The starting design is a 73-residue minibinder set against the ribosome assembly RNA-binding protein YhbY from Desulfacinum. All structures and binding effects here are computed, not measured, and may be mistaken.

Target sequence: MSGKQRGHLKSLAHKLRPVARIGQEGITPGVISEIRKQLLHHELIKVKWADLSSEEGPKKEQARQLARRVGAHFVQLLGHNVVLYRAPDAGAMEDGRAPKIRLP

Starting binder sequence: SPEEEAYEARLLAEARELVEELPPEFRESVRRGGEAALLSYFRNIAGPFAEDQPRVGREVFDTFLAVYREEVA

Here is the predicted structure of the unmutated complex.
């Protein structure tokens, strides 16, 4: 994903409300499953990570690890919000869903 | 550099764990869309790794593809 594409996604993410939350238990299998489910319905999502701290390493690297675990591109970490992007898979396109976000 | 090699090794270890855990979405993608859906799914998984290290992204994609071929053999 290019810097131009990332900038476009950041602009779109500005108005998003979080659709998922990582709580005190951190990244659990249930949280991973919920985020993956949200990405099936929404190409661009915001995840609230309330207890994200630098105690377990740099916060941005933790957010990138989350993105890799859920199969999404890391777009932005802004405070306690992680912005993730995943293009629709071929199965979703065969169901008649077109990409909702056009990347430059 | 030694730092880049260590980082690549960590990313590859992460990828191997994902392959071993095969997420439920993987099986549904295969059932619904066949090989085309599978390749799309692998590209979505490999893409985030490729953003961090392009060489790792390709190796992640190839690893997932190899596991799929073993499962259908």
């Amino acid at each position: 994903m290019s810097g131009k594409q990332r900038g476009h996604l950041k602009s779109l993410a500005h108005k998003l409300r979080p659709v998922a939350r990582i709580g005190q238990e951190g990244i659990t299998p249930g949280v991973i499953s919920e985020i993956r489910k949200q990405l099936l319905h929404h190409e661009l999502i915001k995840v609230k990570w309330a207890d994200l701290s630098s105690e377990e390493g740099p916060k941005k690297e933790q957010a990138r690890q989350l993105a890799r675990r859920v199969g999404a591109h890391f777009v932005q970490l802004l405070g306690h919000n992680v912005v993730l992007y995943r293009a629709p898979d071929a199965g979703a396109m065969e169901d008649g869903r077109a990409p909702k976000i056009r990347l430059p | 550099s030694p730092e880049e090699e260590a980082y690549e090794a960590r990313l590859l270890a992460e990828a191997r764990e994902l392959v071993e855990e095969l997420p439920p979405e993987f099986r549904e993608s295969v059932r619904r869309g066949g090989e085309a859906a599978l390749l799309s799914y692998f590209r979505n998984i490999a893409g985030p790794f490729a953003e961090d290290q392009p060489r790792v992204g390709r190796e992640v994609f190839d690893t997932f593809l190899a596991v799929y071929r073993e499962e259908v053999a």

The binder's first helix lies along the target's Glu61, Arg68, Arg69 and Arg36. Its second helix meets the target's Arg64 and Arg68, the strand residues His73 and Arg86, and the loop from Ala87 onward. Every substitution is made in the binder, on the best design so far.

What happens with tryptophan in place of Leu11, aspartate in place of Leu18, glutamine in place of Ile45 and serine in place of Glu51?

Result: Predicted affinity falls sharply, and no reliable pose emerges. The first-helix leucines rested against the target's Arg68 and Arg69, while Glu51 in the second helix paired with its Arg6. Serine cannot form that salt bridge, though any of the substitutions could be responsible.

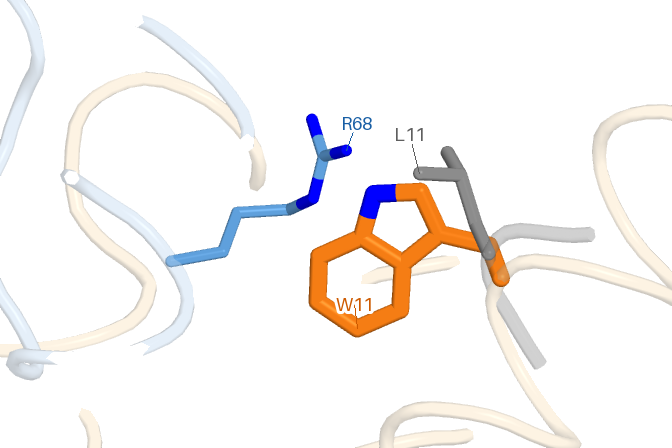
Tryptophan in place of Leu11, overlaid on the earlier pose near Arg68, with the old side chain gray, the new one orange and target residues blue. Each close-up shows one of several predicted models, with close polar atoms joined by dashes; the text goes by what most predictions agree on, which may be fewer bonds.

How does tryptophan's fellow aromatic, tyrosine, fare in place of Asn44 in the second helix?

Result: The modelled interface deteriorates greatly, leaving the binder's position uncertain. Asn44 lay against the target's Arg86 and hydrogen-bonded to the backbone of its Ala87. A large ring probably cannot reproduce that close polar fit.

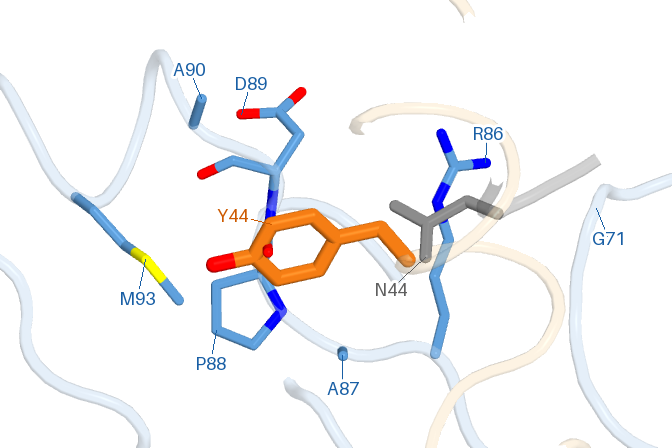
Tyrosine in place of Asn44, overlaid on the earlier pose near the target's Arg86 and Ala87.

What about valine in place of Ala37, glutamine in place of Ile45, and tyrosine in place of both Phe49 and Asp52, all in the second helix?

Result: The set is computed to be highly unfavorable, with no dependable pose. Asp52 formed salt bridges with the target's Arg64 and Arg68, which neutral tyrosine cannot do. That is one plausible cause among several.

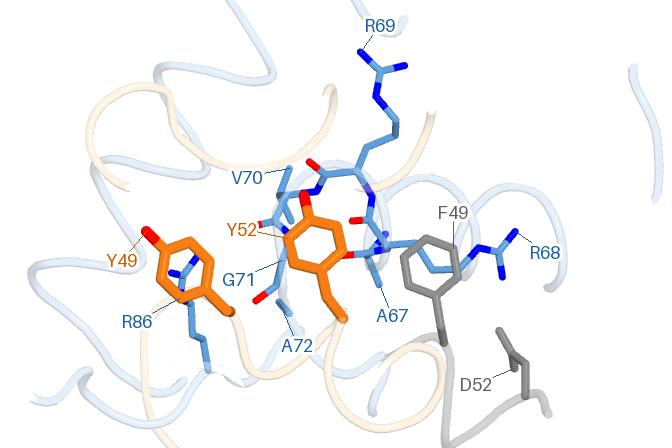
Tyrosines in place of Phe49 and Asp52, overlaid on the earlier pose near the target's Arg68.

What follows from tyrosine in place of Glu25, isoleucine in place of Ser40, glutamine in place of Asn44 and leucine in place of Phe49?

Result: This variant is predicted to destabilize the complex severely and cannot be placed reliably. Ser40 and Asn44 hydrogen-bonded to the target's backbone at Ala90 and Ala87. Isoleucine lacks a hydroxyl and glutamine is longer than asparagine, so both bonds may suffer.

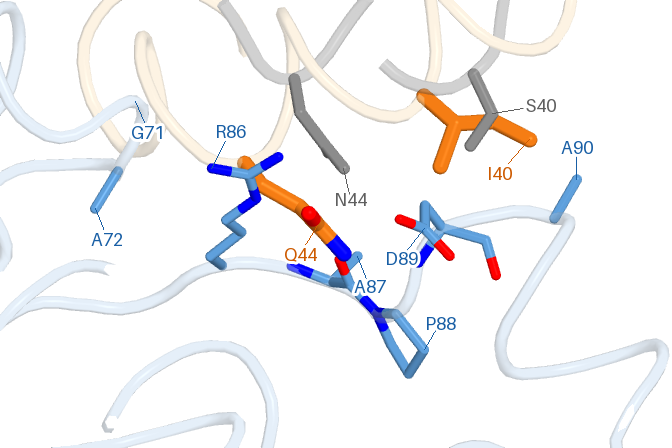
Isoleucine in place of Ser40 and glutamine in place of Asn44, overlaid on the earlier pose near the target's Ala87 and Ala90.

How does the binder respond to glutamate in place of Pro24, isoleucine in place of Glu25, asparagine in place of Pro48 and tyrosine in place of Phe49?

Result: Predicted affinity decreases, and the pose is uncertain. Pro48 in the second helix nestled against the target's Arg68, Ala72 and His73. Polar asparagine may fill that space less well, but its effect is not isolated.

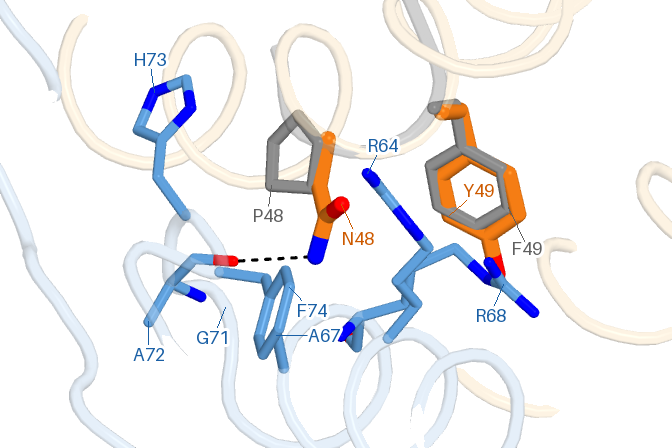
Asparagine in place of Pro48 and tyrosine in place of Phe49, near the target's Arg68, Ala72 and His73.

What comes of methionine in place of Arg32, phenylalanine in place of Gly33, serine in place of Pro48 and lysine in place of Phe49?

Result: The modelled interface deteriorates badly, with no settled pose. Arg32 and Gly33 in the first helix only grazed the target, whereas Pro48 and Phe49 pressed against its Arg68. Lysine there could bring charge repulsion, although the causes cannot be separated.

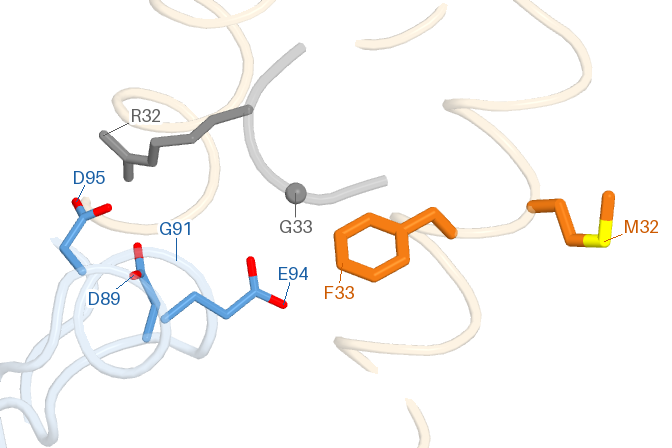
Methionine in place of Arg32 and phenylalanine in place of Gly33, overlaid on the earlier pose near the target's Gly91, Glu94 and Asp95.

What about methionine in place of each of Tyr7, Leu11 and Glu21, with isoleucine in place of Asn44?

Result: Predicted affinity drops steeply, and no trustworthy pose is found. Tyr7 in the first helix hydrogen-bonded to the target's Glu61, and Asn44 to its Ala87 backbone. Their nonpolar replacements cannot supply those bonds, which may contribute.

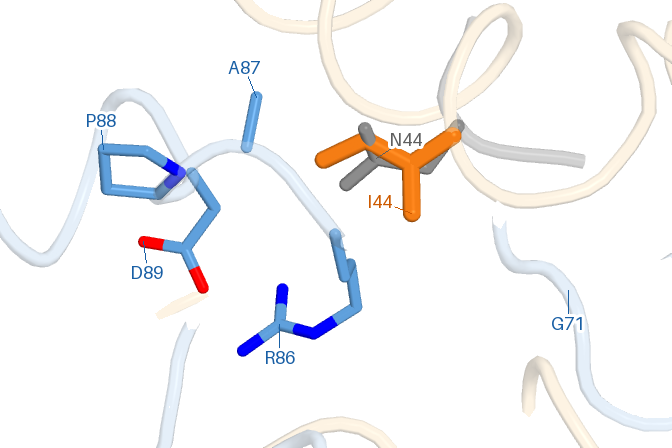
Isoleucine in place of Asn44, near the target's Arg86 and Ala87.

What does phenylalanine in place of Gly33 do alone?

Result: The modelled interface improves greatly, making this the best design so far. Glycine only brushed the target's Glu94, but the ring rests on Ala90 and Gly91, small helical residues that probably leave room for a flat hydrophobic group.

Other contacts shift too. The binder's Glu21 gains a salt bridge with the target's Arg36, and its Arg43 gains a backbone hydrogen bond with His73 and contact with Ala87. Packing is lost between the binder's Glu25, Pro48 and Glu51 and the target's Arg36, Arg68 and His73, respectively. The earlier setback that included Phe33 therefore seems to stem from the accompanying substitutions.

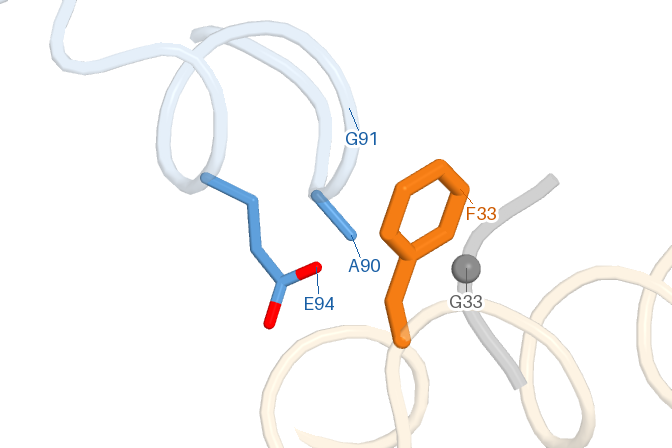
Phenylalanine in place of Gly33, near the target's Ala90, Gly91 and Glu94.

With Phe33 retained, what is the effect of valine in place of Glu71 in the third helix?

Result: The substitution is computed to be strongly unfavorable, and the pose becomes unreliable. Glu71 had no lasting contact with the target, so the contacts do not explain this.

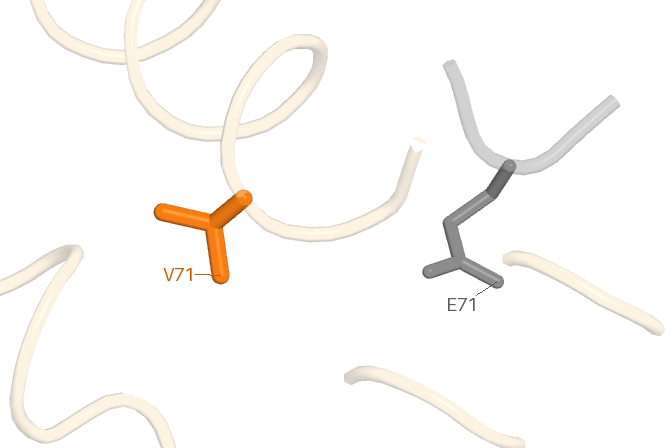
Valine in place of Glu71, overlaid on the earlier pose, with no target residue close enough to draw.

What happens with arginine in place of Leu18, serine in place of Gln53, tyrosine in place of Phe61 and valine in place of Glu71?

Result: Predicted affinity rises, and all four substitutions are carried forward. Leu18 had been making only glancing contact. Arg18 lies against the target's Arg69 and hydrogen-bonds to the backbone of Arg68 and Arg69, despite the like charge of nearby Arg36. The binder's Glu14 also gains packing against Arg68.

The other substitutions, in a loop and the third helix, make no steady target contact. Arg18 is thus the likeliest contributor, though it is not tested alone, and why Val71 is now tolerated is unclear.

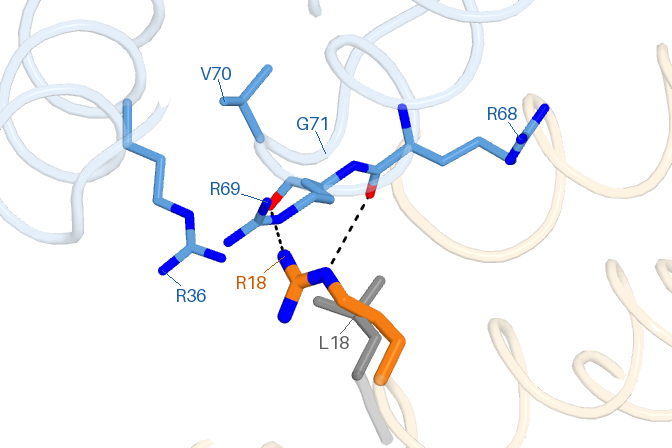
Arginine in place of Leu18, near the target's Arg36, Arg68 and Arg69.

What follows from serine in place of both Arg10 and Gly47, and tyrosine in place of both Glu14 and Asn44?

Result: The combination is predicted to destabilize the complex greatly, with no reliable pose. It removes the salt bridge from first-helix Glu14 to the target's Arg68 and repeats Tyr44, which fared poorly alone.

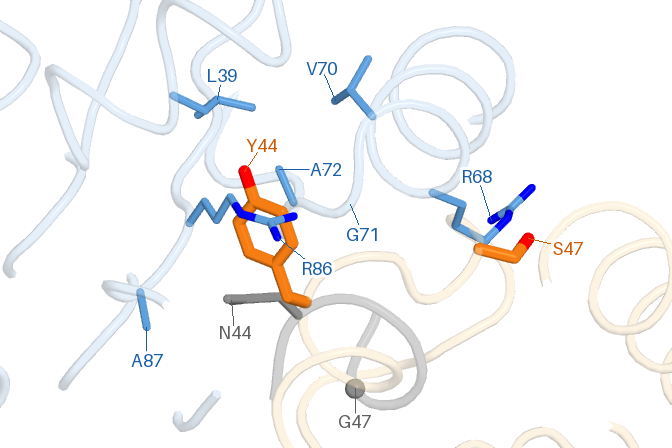
Tyrosine in place of Asn44 and serine in place of Gly47, overlaid on the earlier pose near the target's Ala72, Arg86 and Ala87.

How does tyrosine in place of Phe49 fare by itself?

Result: Predicted affinity falls a long way. The ring still leans on the target's Arg68, while the binder's Glu14 loses its packing there. The added hydroxyl may be poorly accommodated, but the contacts hardly explain so large a change.

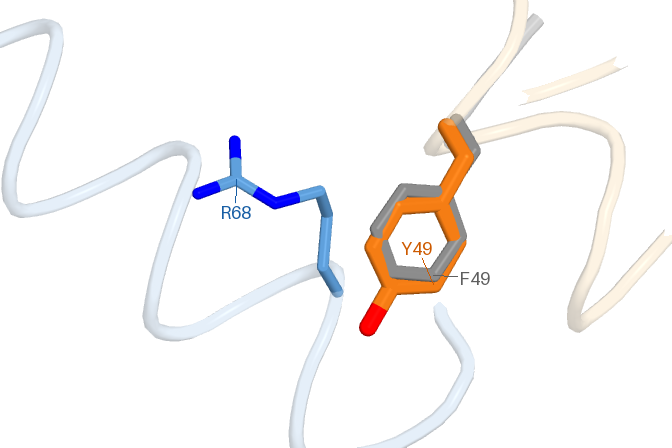
Tyrosine in place of Phe49, beside the target's Arg68.

What about tyrosine in place of Arg10, methionine in place of Phe33, asparagine in place of Gly47 and serine in place of Asp52?

Result: The modelled interface deteriorates substantially. Met33 covers the same target residues as the ring did, and Tyr10 and Asn47 only skim the surface. Ser52 trades salt bridges with the target's Arg64 and Arg68 for a hydrogen bond to Arg68, a plausible cost. The binder's Pro48 also loses contact with Ala72, and its Glu51 loses a hydrogen bond to His73.

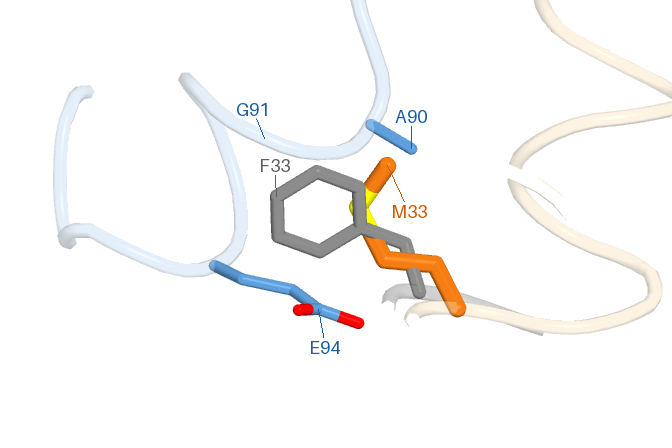
Methionine in place of Phe33, near the target's Ala90, Gly91 and Glu94.

What comes of tyrosine in place of Ala36, glycine in place of Ser40, glutamine in place of Asn44 and methionine in place of Phe49?

Result: These second-helix substitutions are computed to be very unfavorable together, leaving the pose unresolved. They alter side chains that met the target's Arg86, Ala87 and Arg68, and glycine may also loosen the helix.

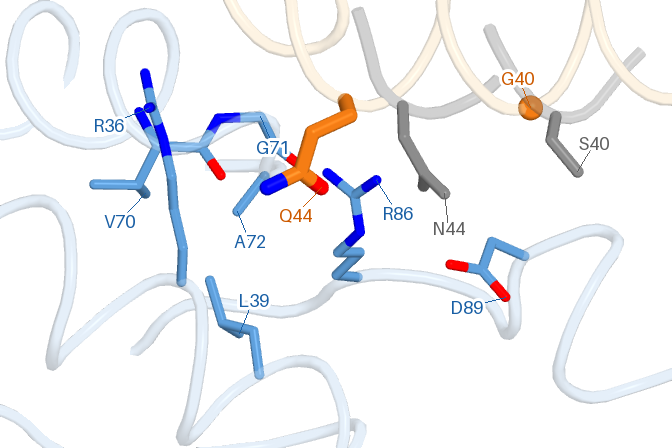
Glycine in place of Ser40 and glutamine in place of Asn44, overlaid on the earlier pose near the target's Arg86 and Asp89.

What does lysine in place of Arg10 do in the first helix?

Result: Predicted affinity is essentially unchanged, and Arg10 stays. Arginine had no steady target contact. Lysine forms a salt bridge with the target's Glu61 but sits near its positive Arg68, against which the binder's Glu14 stops packing. These effects may cancel.

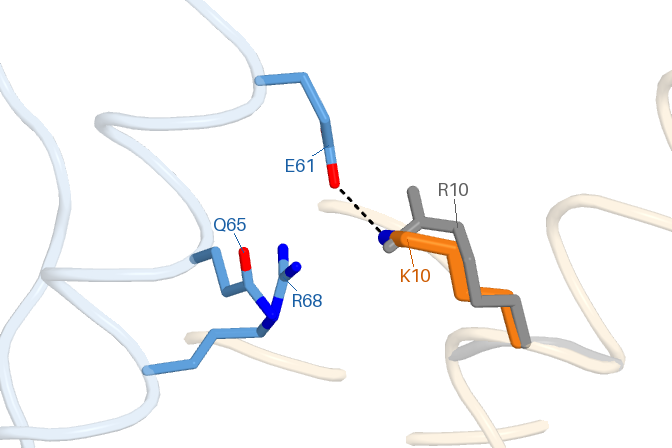
Lysine in place of Arg10, near the target's Glu61, Gln65 and Arg68.

How does the complex respond to glutamine in place of Asp52?

Result: Predicted affinity decreases sharply. The salt bridges with the target's Arg64 and Arg68 vanish, and the binder adopts a different pose, with Gln52 against the target's Pro29. The negative charge appears to help hold the binder in position.

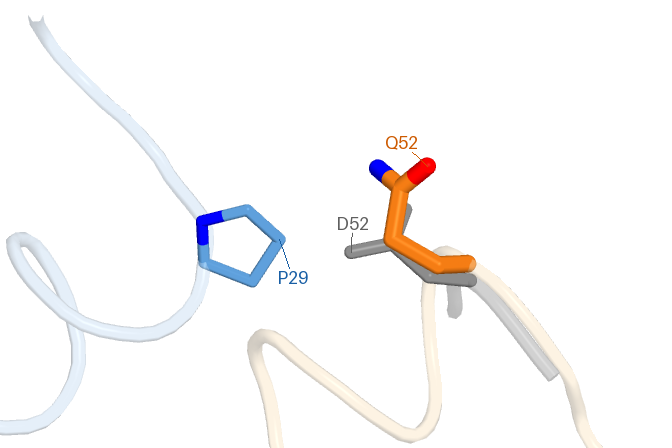
Glutamine in place of Asp52 near the target's Pro29, with the old binder overlaid on the new pose.

What happens with phenylalanine in place of Tyr7, proline in place of Glu14, isoleucine in place of Pro48 and tyrosine in place of Phe49?

Result: The modelled interface deteriorates severely, and no dependable pose remains. Phe7 lacks the hydroxyl that bonded to the target's Glu61, while Pro14 cannot form a salt bridge with Arg68 and may kink the first helix. Tyr49 was already costly alone.

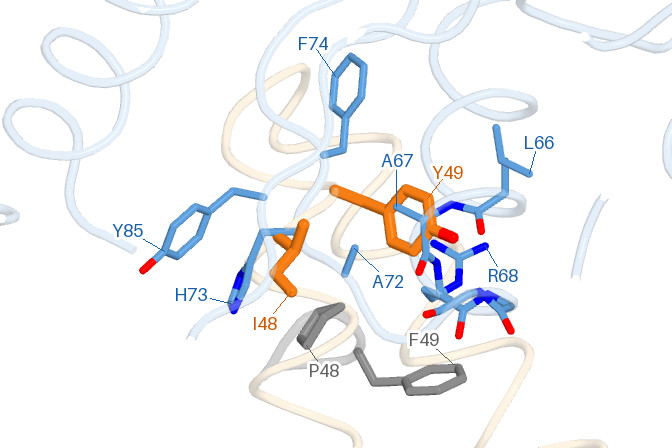
Isoleucine in place of Pro48 and tyrosine in place of Phe49, overlaid on the earlier pose near the target's Arg68, Ala72 and His73.

The best design overall carries Arg18, Phe33, Ser53, Tyr61 and Val71. Its interface is confidently modelled, and its predicted affinity is far above that of the start.

Final binder sequence: SPEEEAYEARLLAEARERVEELPPEFRESVRRFGEAALLSYFRNIAGPFAEDSPRVGREVYDTFLAVYREVVA

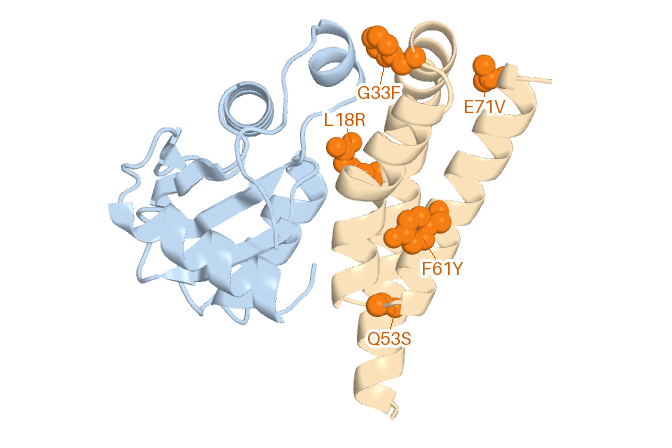
The final complex, with the target pale blue, the binder pale orange and side chains that differ from the start as orange spheres.

Against this target, the predictions favor phenylalanine at binder position 33 to cover Ala90 and Gly91, asparagine at 44 to reach the Ala87 backbone, phenylalanine at 49 against Arg68, and aspartate at 52 to pair with Arg64 and Arg68. Each has support from a single substitution.

With less direct evidence, they favor arginine at binder position 18 for backbone hydrogen bonds, glutamates at 14 and 51 for the target's Arg68 and Arg6, and tyrosine at 7 for its Glu61. The binder's Leu11, Arg43 and Pro48 supply further packing. The predictions argue against neutralizing Asp52, putting a bulky ring at 44, adding a hydroxyl to Phe49, or replacing several established contacts at once.